Q: A loop tyrosine stands out in the mostly helical site on this target, a STAS domain-containing protein from Spirochaetota.

The target sequence is: MIQLIDDENQILITIDNNDLYFKAMGHITANLCFPLRDMVLKRLSLFTCPFEIFFDLSETKYMDSTFLGILVGLEKKLHGTFGNHLYIINPNEISVKLMKNMGLDRFLKIVCQDVEKNLHYELFDEDVQVNELEKCKIVLTSHKELSALSDENKKKFELLQEVLEKEIKDKQK

The starting 73-residue minibinder is: MSEGEKEAQFQRILAKATEAVEEAERRRPGLSEGDYRALQARYIERQIEDALRAGATRLTAVLAWFQAIEQVL

Here is the predicted structure of the unmutated complex.
């Protein structure tokens, strides 16, 4: 069993029986998440092996809205491709409240249970260079996913979505 | 720039965004919906300009603002 560094903000990954397991530790913000979406979407393009996604949040202290929107988008894509789901595992009370306030509890499968599993996690350290244009697109798409969940979310994010849309248009000309 | 230096820069940008979001919320009860939106737009633009002067990116300023509204709202 690998000794985890509990003071670091990090995402850990393993594959077990073709399913993707992630463990998010500490404060999870967009800077940790840019390669995550692309990695999962690349795996989904490999049509031979359906899979589920499990996100263990038992050691998660904070999640920004970009990460939450990425989870929503991944669930939609996974479900649309295989009929499978992304599962949120053992979030703490603060994380549950955060997800509920944004409407994720009605969309994502949240599981709170005492299940011991000997998973051999490795650091999720994808050496994928995501350029600034693609980062803007990921952040925009993520927040559009959240905005679709409620009018309250839409009002919170619409001005910054407009900023990102303009930035993307300017970079594409 | 080291990872610790990038994080410290982000925290400074976030602190400014948080102050701006809090100020906008303090003024909200006295504003029409249109005036509140205009105020937010001005604060967001100032946030972006300040971040660029500090050597950060527009995206960094936007991410800090998203985090600030989540923490305040």
């Amino acid at each position: 069993m690998i000794q985890l560094i509990d003071d670091e903000n990090q995402i850990l990954i393993t594959i077990d029986n073709n399913d993707l397991y992630f463990k998010a530790m500490g404060h999870i913000t967009a800077n940790l998440c840019f390669p995550l979406r692309d990695m999962v979407l690349k795996r989904l393009s490999l049509f031979t092996c359906p899979f589920e996604i499990f996100f263990d949040l038992s050691e998660t202290k904070y999640m920004d809205s970009t990460f939450l929107g990425i989870l929503v988008g991944l669930e939609k894509k996974l479900h649309g491709t295989f009929g499978n789901h992304l599962y949120i595992i053992n979030p703490n009370e603060i994380s549950v409240k955060l997800m509920k306030n944004m409407g994720l509890d009605r969309f994502l499968k949240i599981v709170c249970q005492d299940v011991e599993k000997n998973l051999h996690y490795e650091l999720f350290d994808e050496d994928v260079q995501v350029n600034e244009l693609e980062k803007c697109k990921i952040v925009l798409t993520s927040h559009k996913e959240l905005s679709a969940l409620s009018d309250e979310n839409k009002k919170k994010f619409e001005l910054l979505q407009e900023v990102l849309e303009k930035e993307i248009k300017d970079k594409q000309k | 720039m080291s990872e610790g230096e990038k994080e410290a820069q982000f925290q400074r940008i976030l602190a400014k965004a948080t102050e701006a979001v809090e100020e906008a919320e303090r003024r909200r009860p006295g504003l029409s919906e249109g005036d509140y939106r205009a105020l937010q737009a001005r604060y967001i633009e100032r946030q972006i300009e300040d971040a660029l002067r500090a050597g950060a990116t527009r995206l960094t300023a936007v991410l800090a603002w998203f985090q600030a509204i989540e923490q305040v709202l």

How do they meet?

A: The binder's second and third helices lie against the site, with its Q67 touching that tyrosine, target Y62. All structures and effects on binding here are computed from a model's assessment of the interface, not measured.

Q: What does V62→H, in the binder's third helix, do?

A: It is predicted to be beneficial, and this design becomes the current lead. Histidine keeps valine's contact with target L164 and adds a hydrogen bond to target E167, so it probably suits this boundary between nonpolar and charged surface.

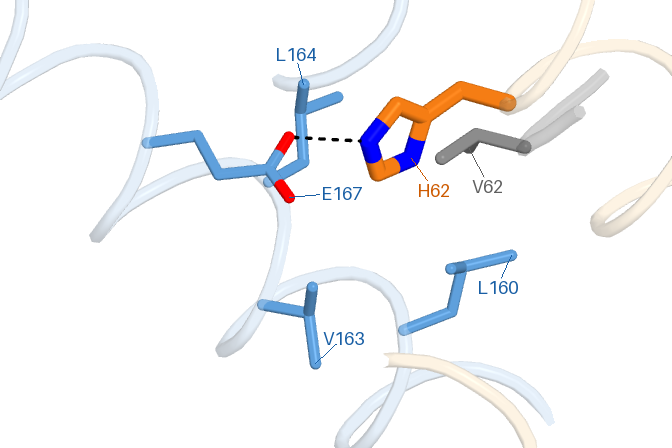
V62→H beside target L164 and E167, with the old side chain gray, the new one orange and target residues blue. In every panel, a dashed line is a polar contact in that particular model; the text counts only contacts that most of the models share.

Q: What about I44→H, in the second helix, with Q71→W, in the third?

A: The pair is predicted to be strongly deleterious. I44 rests against target L159, L160 and V163, whereas the more polar histidine finds no stable partner. Tryptophan turns a faint contact with target Y62 into packing and a hydrogen bond, but the binder shifts and its R37 loses salt bridges to target E158 and E162.

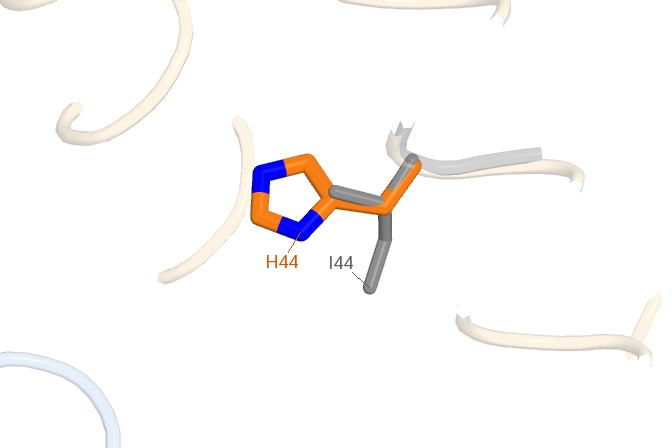
I44→H, with the earlier binder overlaid on the new pose.

Q: And Q71→Y alone?

A: The prediction is strongly deleterious. Tyrosine lies against target Y62, which glutamine only grazes, but binder E45 and R58 lose packing elsewhere. A ring here may disturb how the binder sits.

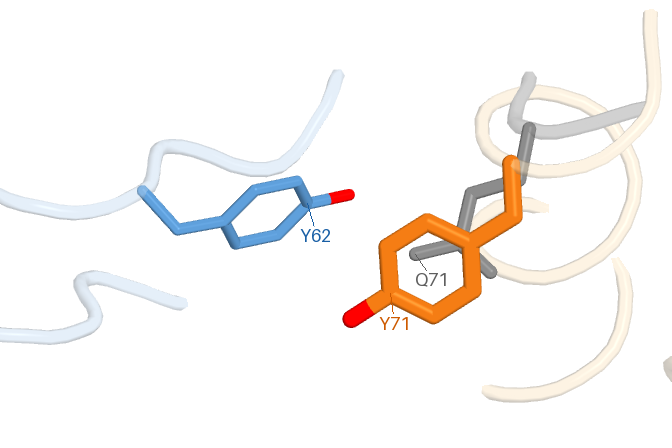
Q71→Y beside target Y62.

Q: How does I44→M fare with L59→P, early in the third helix?

A: This round is predicted to be strongly deleterious, and no reliable bound arrangement emerges. In the current lead, L59 nestles among target F34, E132, K135 and C136. Proline could spoil that fit or strain the helix, though methionine may share the blame.

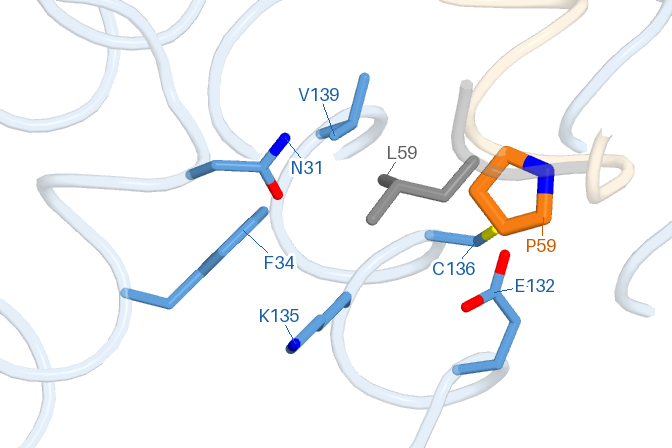
L59→P overlaid on the earlier pose, near target F34, K135 and C136.

Q: What happens with F66→A, midway along that helix?

A: It is predicted to be highly deleterious. Phenylalanine contacts target V139, H143, F157, L160 and Q161. Alanine only skims this largely hydrophobic pocket, probably leaving a cavity.

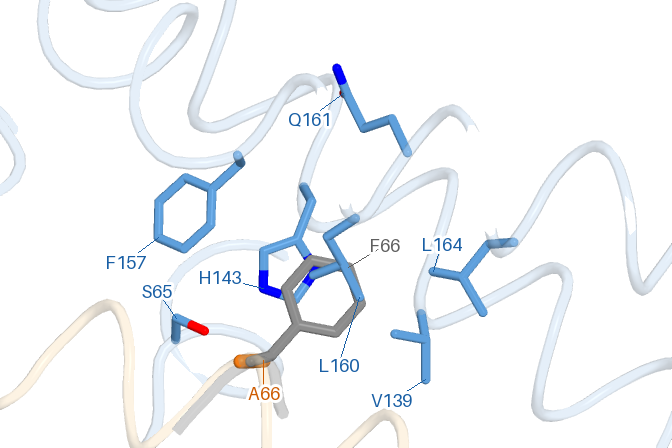
F66→A among target V139, H143, F157 and L160.

Q: And L59→W together with L63→F, a turn apart?

A: A strongly deleterious effect is predicted, with the binder's placement left uncertain. L63 normally meets target A30 and V139, next to the patch under L59. Two bulky rings may overcrowd this surface, but their effects cannot be separated.

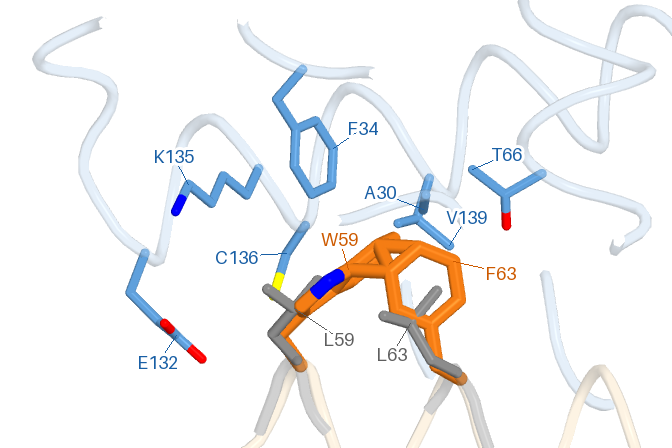
L59→W and L63→F overlaid on the earlier pose, near target A30, F34 and V139.

Q: What does E70→Q, late in the third helix, bring?

A: It is predicted to be beneficial and joins the current lead. Glutamine retains glutamate's hydrogen bonds to target Y62 and the S65 backbone, along with packing against M102. It adds a bond to the target's M63 backbone and packing against D64 and S65. Unlike a carboxylate, an amide can donate hydrogen bonds, which likely suits this loop.

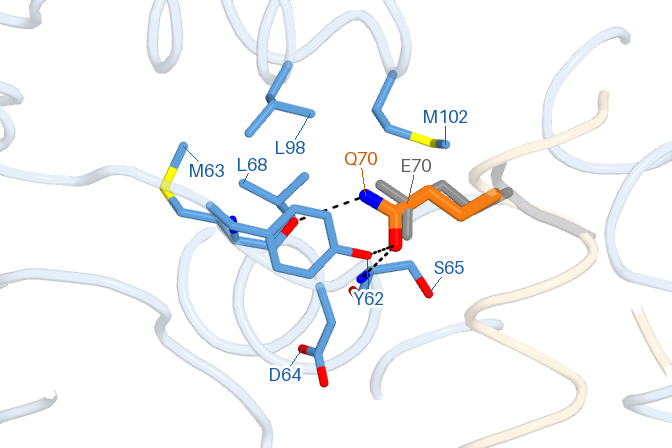
E70→Q beside target Y62, M63, D64, S65 and M102.

Q: And next door, I69→D?

A: That edit is predicted to be severely deleterious, leaving no trustworthy pose. Isoleucine covers target K156, F157 and L160. Despite the nearby lysine, burying a charge against this mostly nonpolar patch is probably costly.

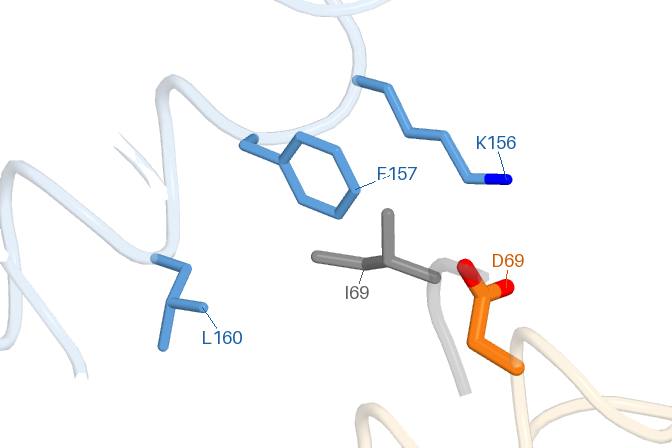
I69→D near target K156, F157 and L160.

Q: How about R58→E, at the start of the third helix, with F66→T?

A: Together they are predicted to be strongly deleterious. Arginine forms a salt bridge with target E167; glutamate pairs with target K171 instead, but faces the like charge of E167. Threonine still touches target H143 and L160 but loses the ring's contacts with V139, F157 and Q161. Either edit could be responsible.

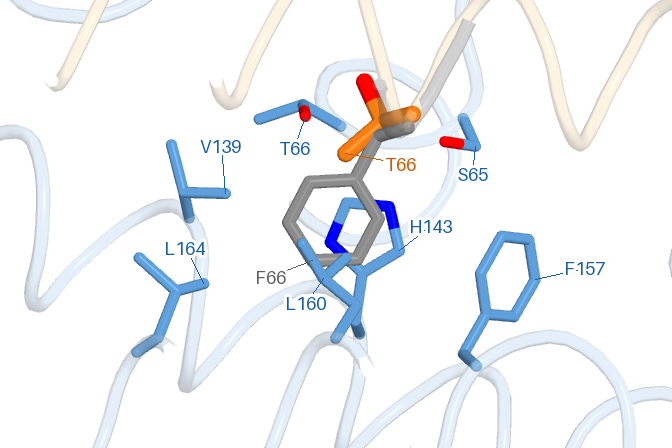
F66→T among target V139, H143, F157 and L160.

Q: What comes of K6→R, in the first helix, with A41→I, in the second?

A: The round is predicted to be beneficial, so both edits enter the current lead. Isoleucine settles against target L159, which alanine hardly reaches, and binder R37 regains a salt bridge to target E162 that was lost with E70→Q. Neither residue at position 6 holds a target contact. Added hydrophobic packing is a plausible explanation, but neither edit is tested alone.

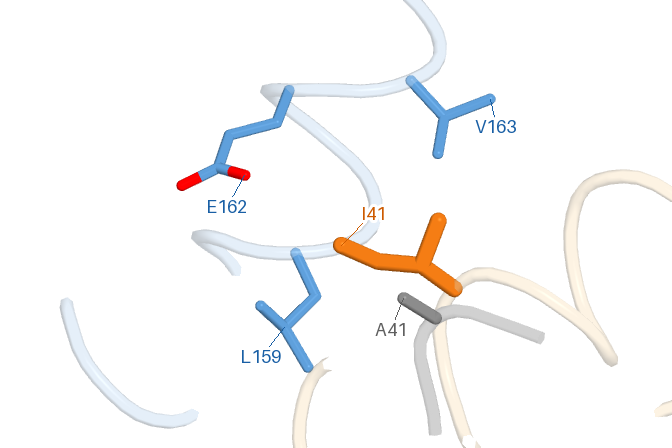
A41→I beside target L159, E162 and V163.

Q: And the neighboring Q40→S?

A: It is predicted to be neutral, and the current lead keeps Q40. Serine nearly loses glutamine's contact with target L159, suggesting that this contact contributes little.

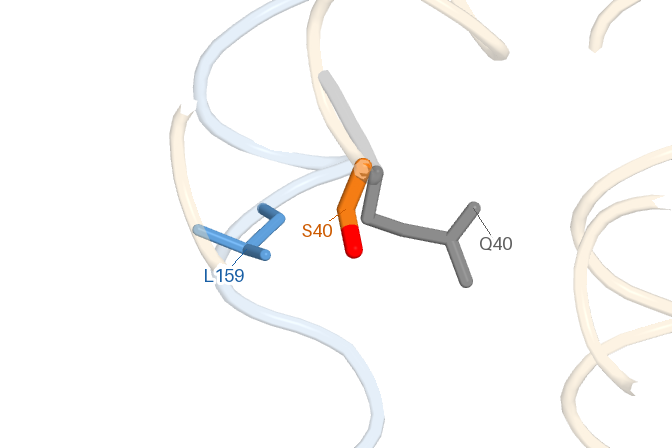
Q40→S beside target L159.

Q: What about I44→Y?

A: The predicted effect is strongly deleterious. Tyrosine keeps target L160 and V163 but loses L159, while binder E45, T57 and R58 also shed contacts. The long ring probably fits this patch less well than compact isoleucine.

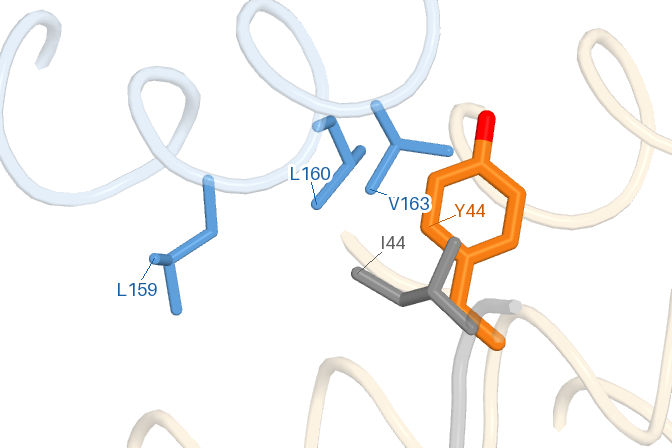
I44→Y near target L159, L160 and V163.

Q: And I44→V with R58→N?

A: This combination is predicted to be highly deleterious, with no dependable placement of the binder. Valine trims the side chain facing target L159, L160 and V163, and asparagine cannot form a salt bridge with target E167. Either loss might matter.

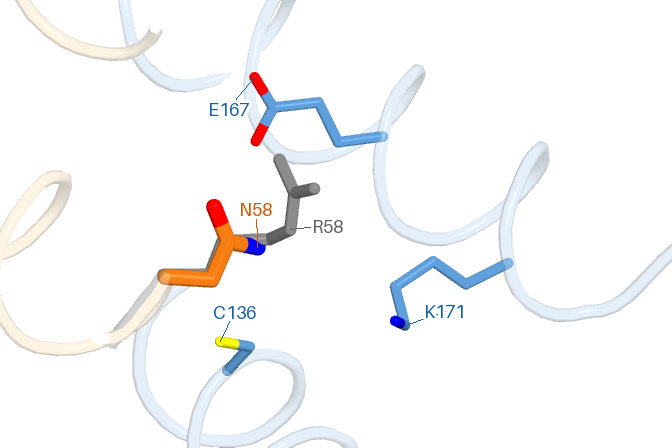
R58→N overlaid on the earlier pose, near target C136, E167 and K171.

Q: How does L59→I compare?

A: The prediction is neutral, so L59 stays. Isoleucine keeps target F34, E132, K135 and C136, and picks up V139 as binder L63 lets go of it, apparently an even trade.

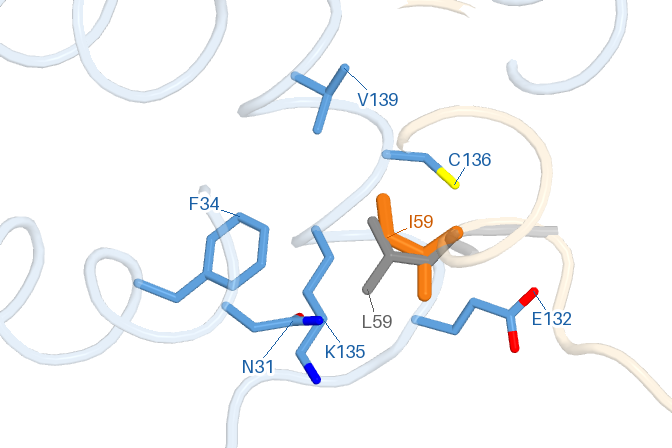
L59→I among target F34, E132, K135, C136 and V139.

Q: What does H62→Q do?

A: It is predicted to be strongly deleterious. Glutamine retains target L164 and reaches C136, but lacks histidine's hydrogen bond to E167. Polarity alone seems insufficient without suitable geometry.

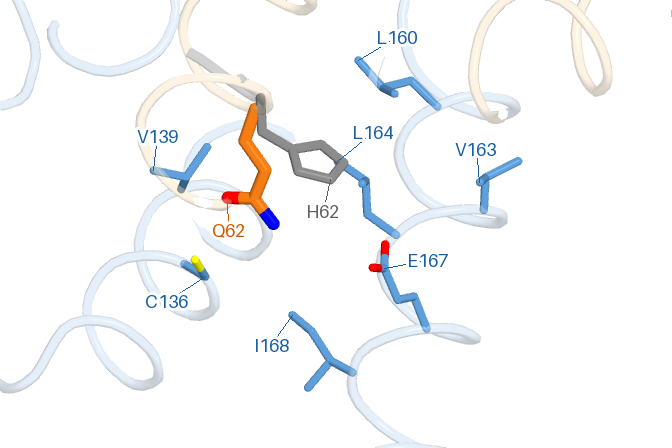
H62→Q near target C136, L164 and E167.

Q: And R58→K?

A: Although it keeps the charge, it is predicted to be strongly deleterious. Arginine leans on target C136 and forms a salt bridge with E167, while lysine merely brushes E167. Arginine's longer reach and broad guanidinium group probably make the difference.

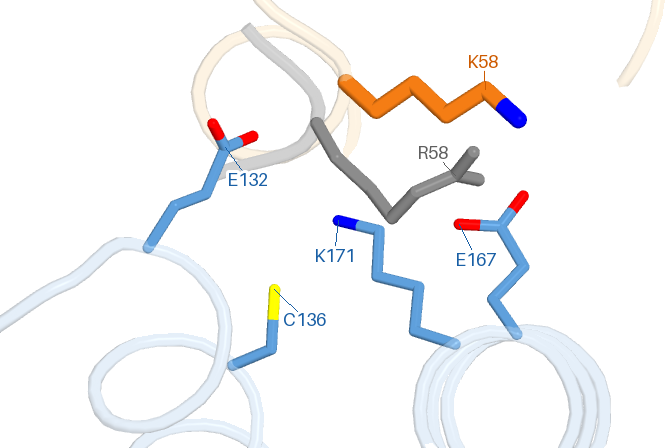
R58→K near target C136, E167 and K171.

Q: Which design comes out best overall?

A: The one carrying K6→R, A41→I, V62→H and E70→Q, which together are predicted to be strongly beneficial relative to the start.

Its sequence is: MSEGEREAQFQRILAKATEAVEEAERRRPGLSEGDYRALQIRYIERQIEDALRAGATRLTAHLAWFQAIQQVL

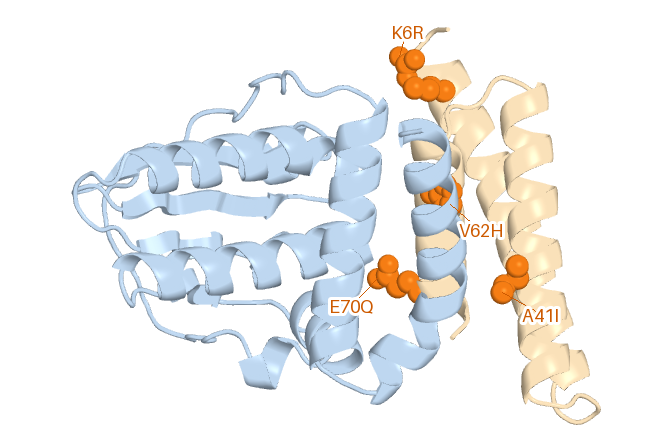
The final complex, with the target pale blue, the binder pale orange and side chains that differ from the start as orange spheres.

Q: So what does this target want from a binder?

A: The predictions favor a closely fitted hydrophobic core: binder F66 in the pocket lined by target V139, H143, F157 and L160, binder I44 and I69 flanking it, and leucine or isoleucine at 59. Isoleucine at 41 may usefully extend that core. Around it, they favor specific polar partners, with binder R58 and H62 engaging target E167 and a neutral amide at 70 bonding to the target's Y62 loop.

They disfavor shrinking binder F66, placing an acidic residue at 69, putting tyrosine at 44 or 71, and even mild-looking swaps to lysine at 58 or glutamine at 62.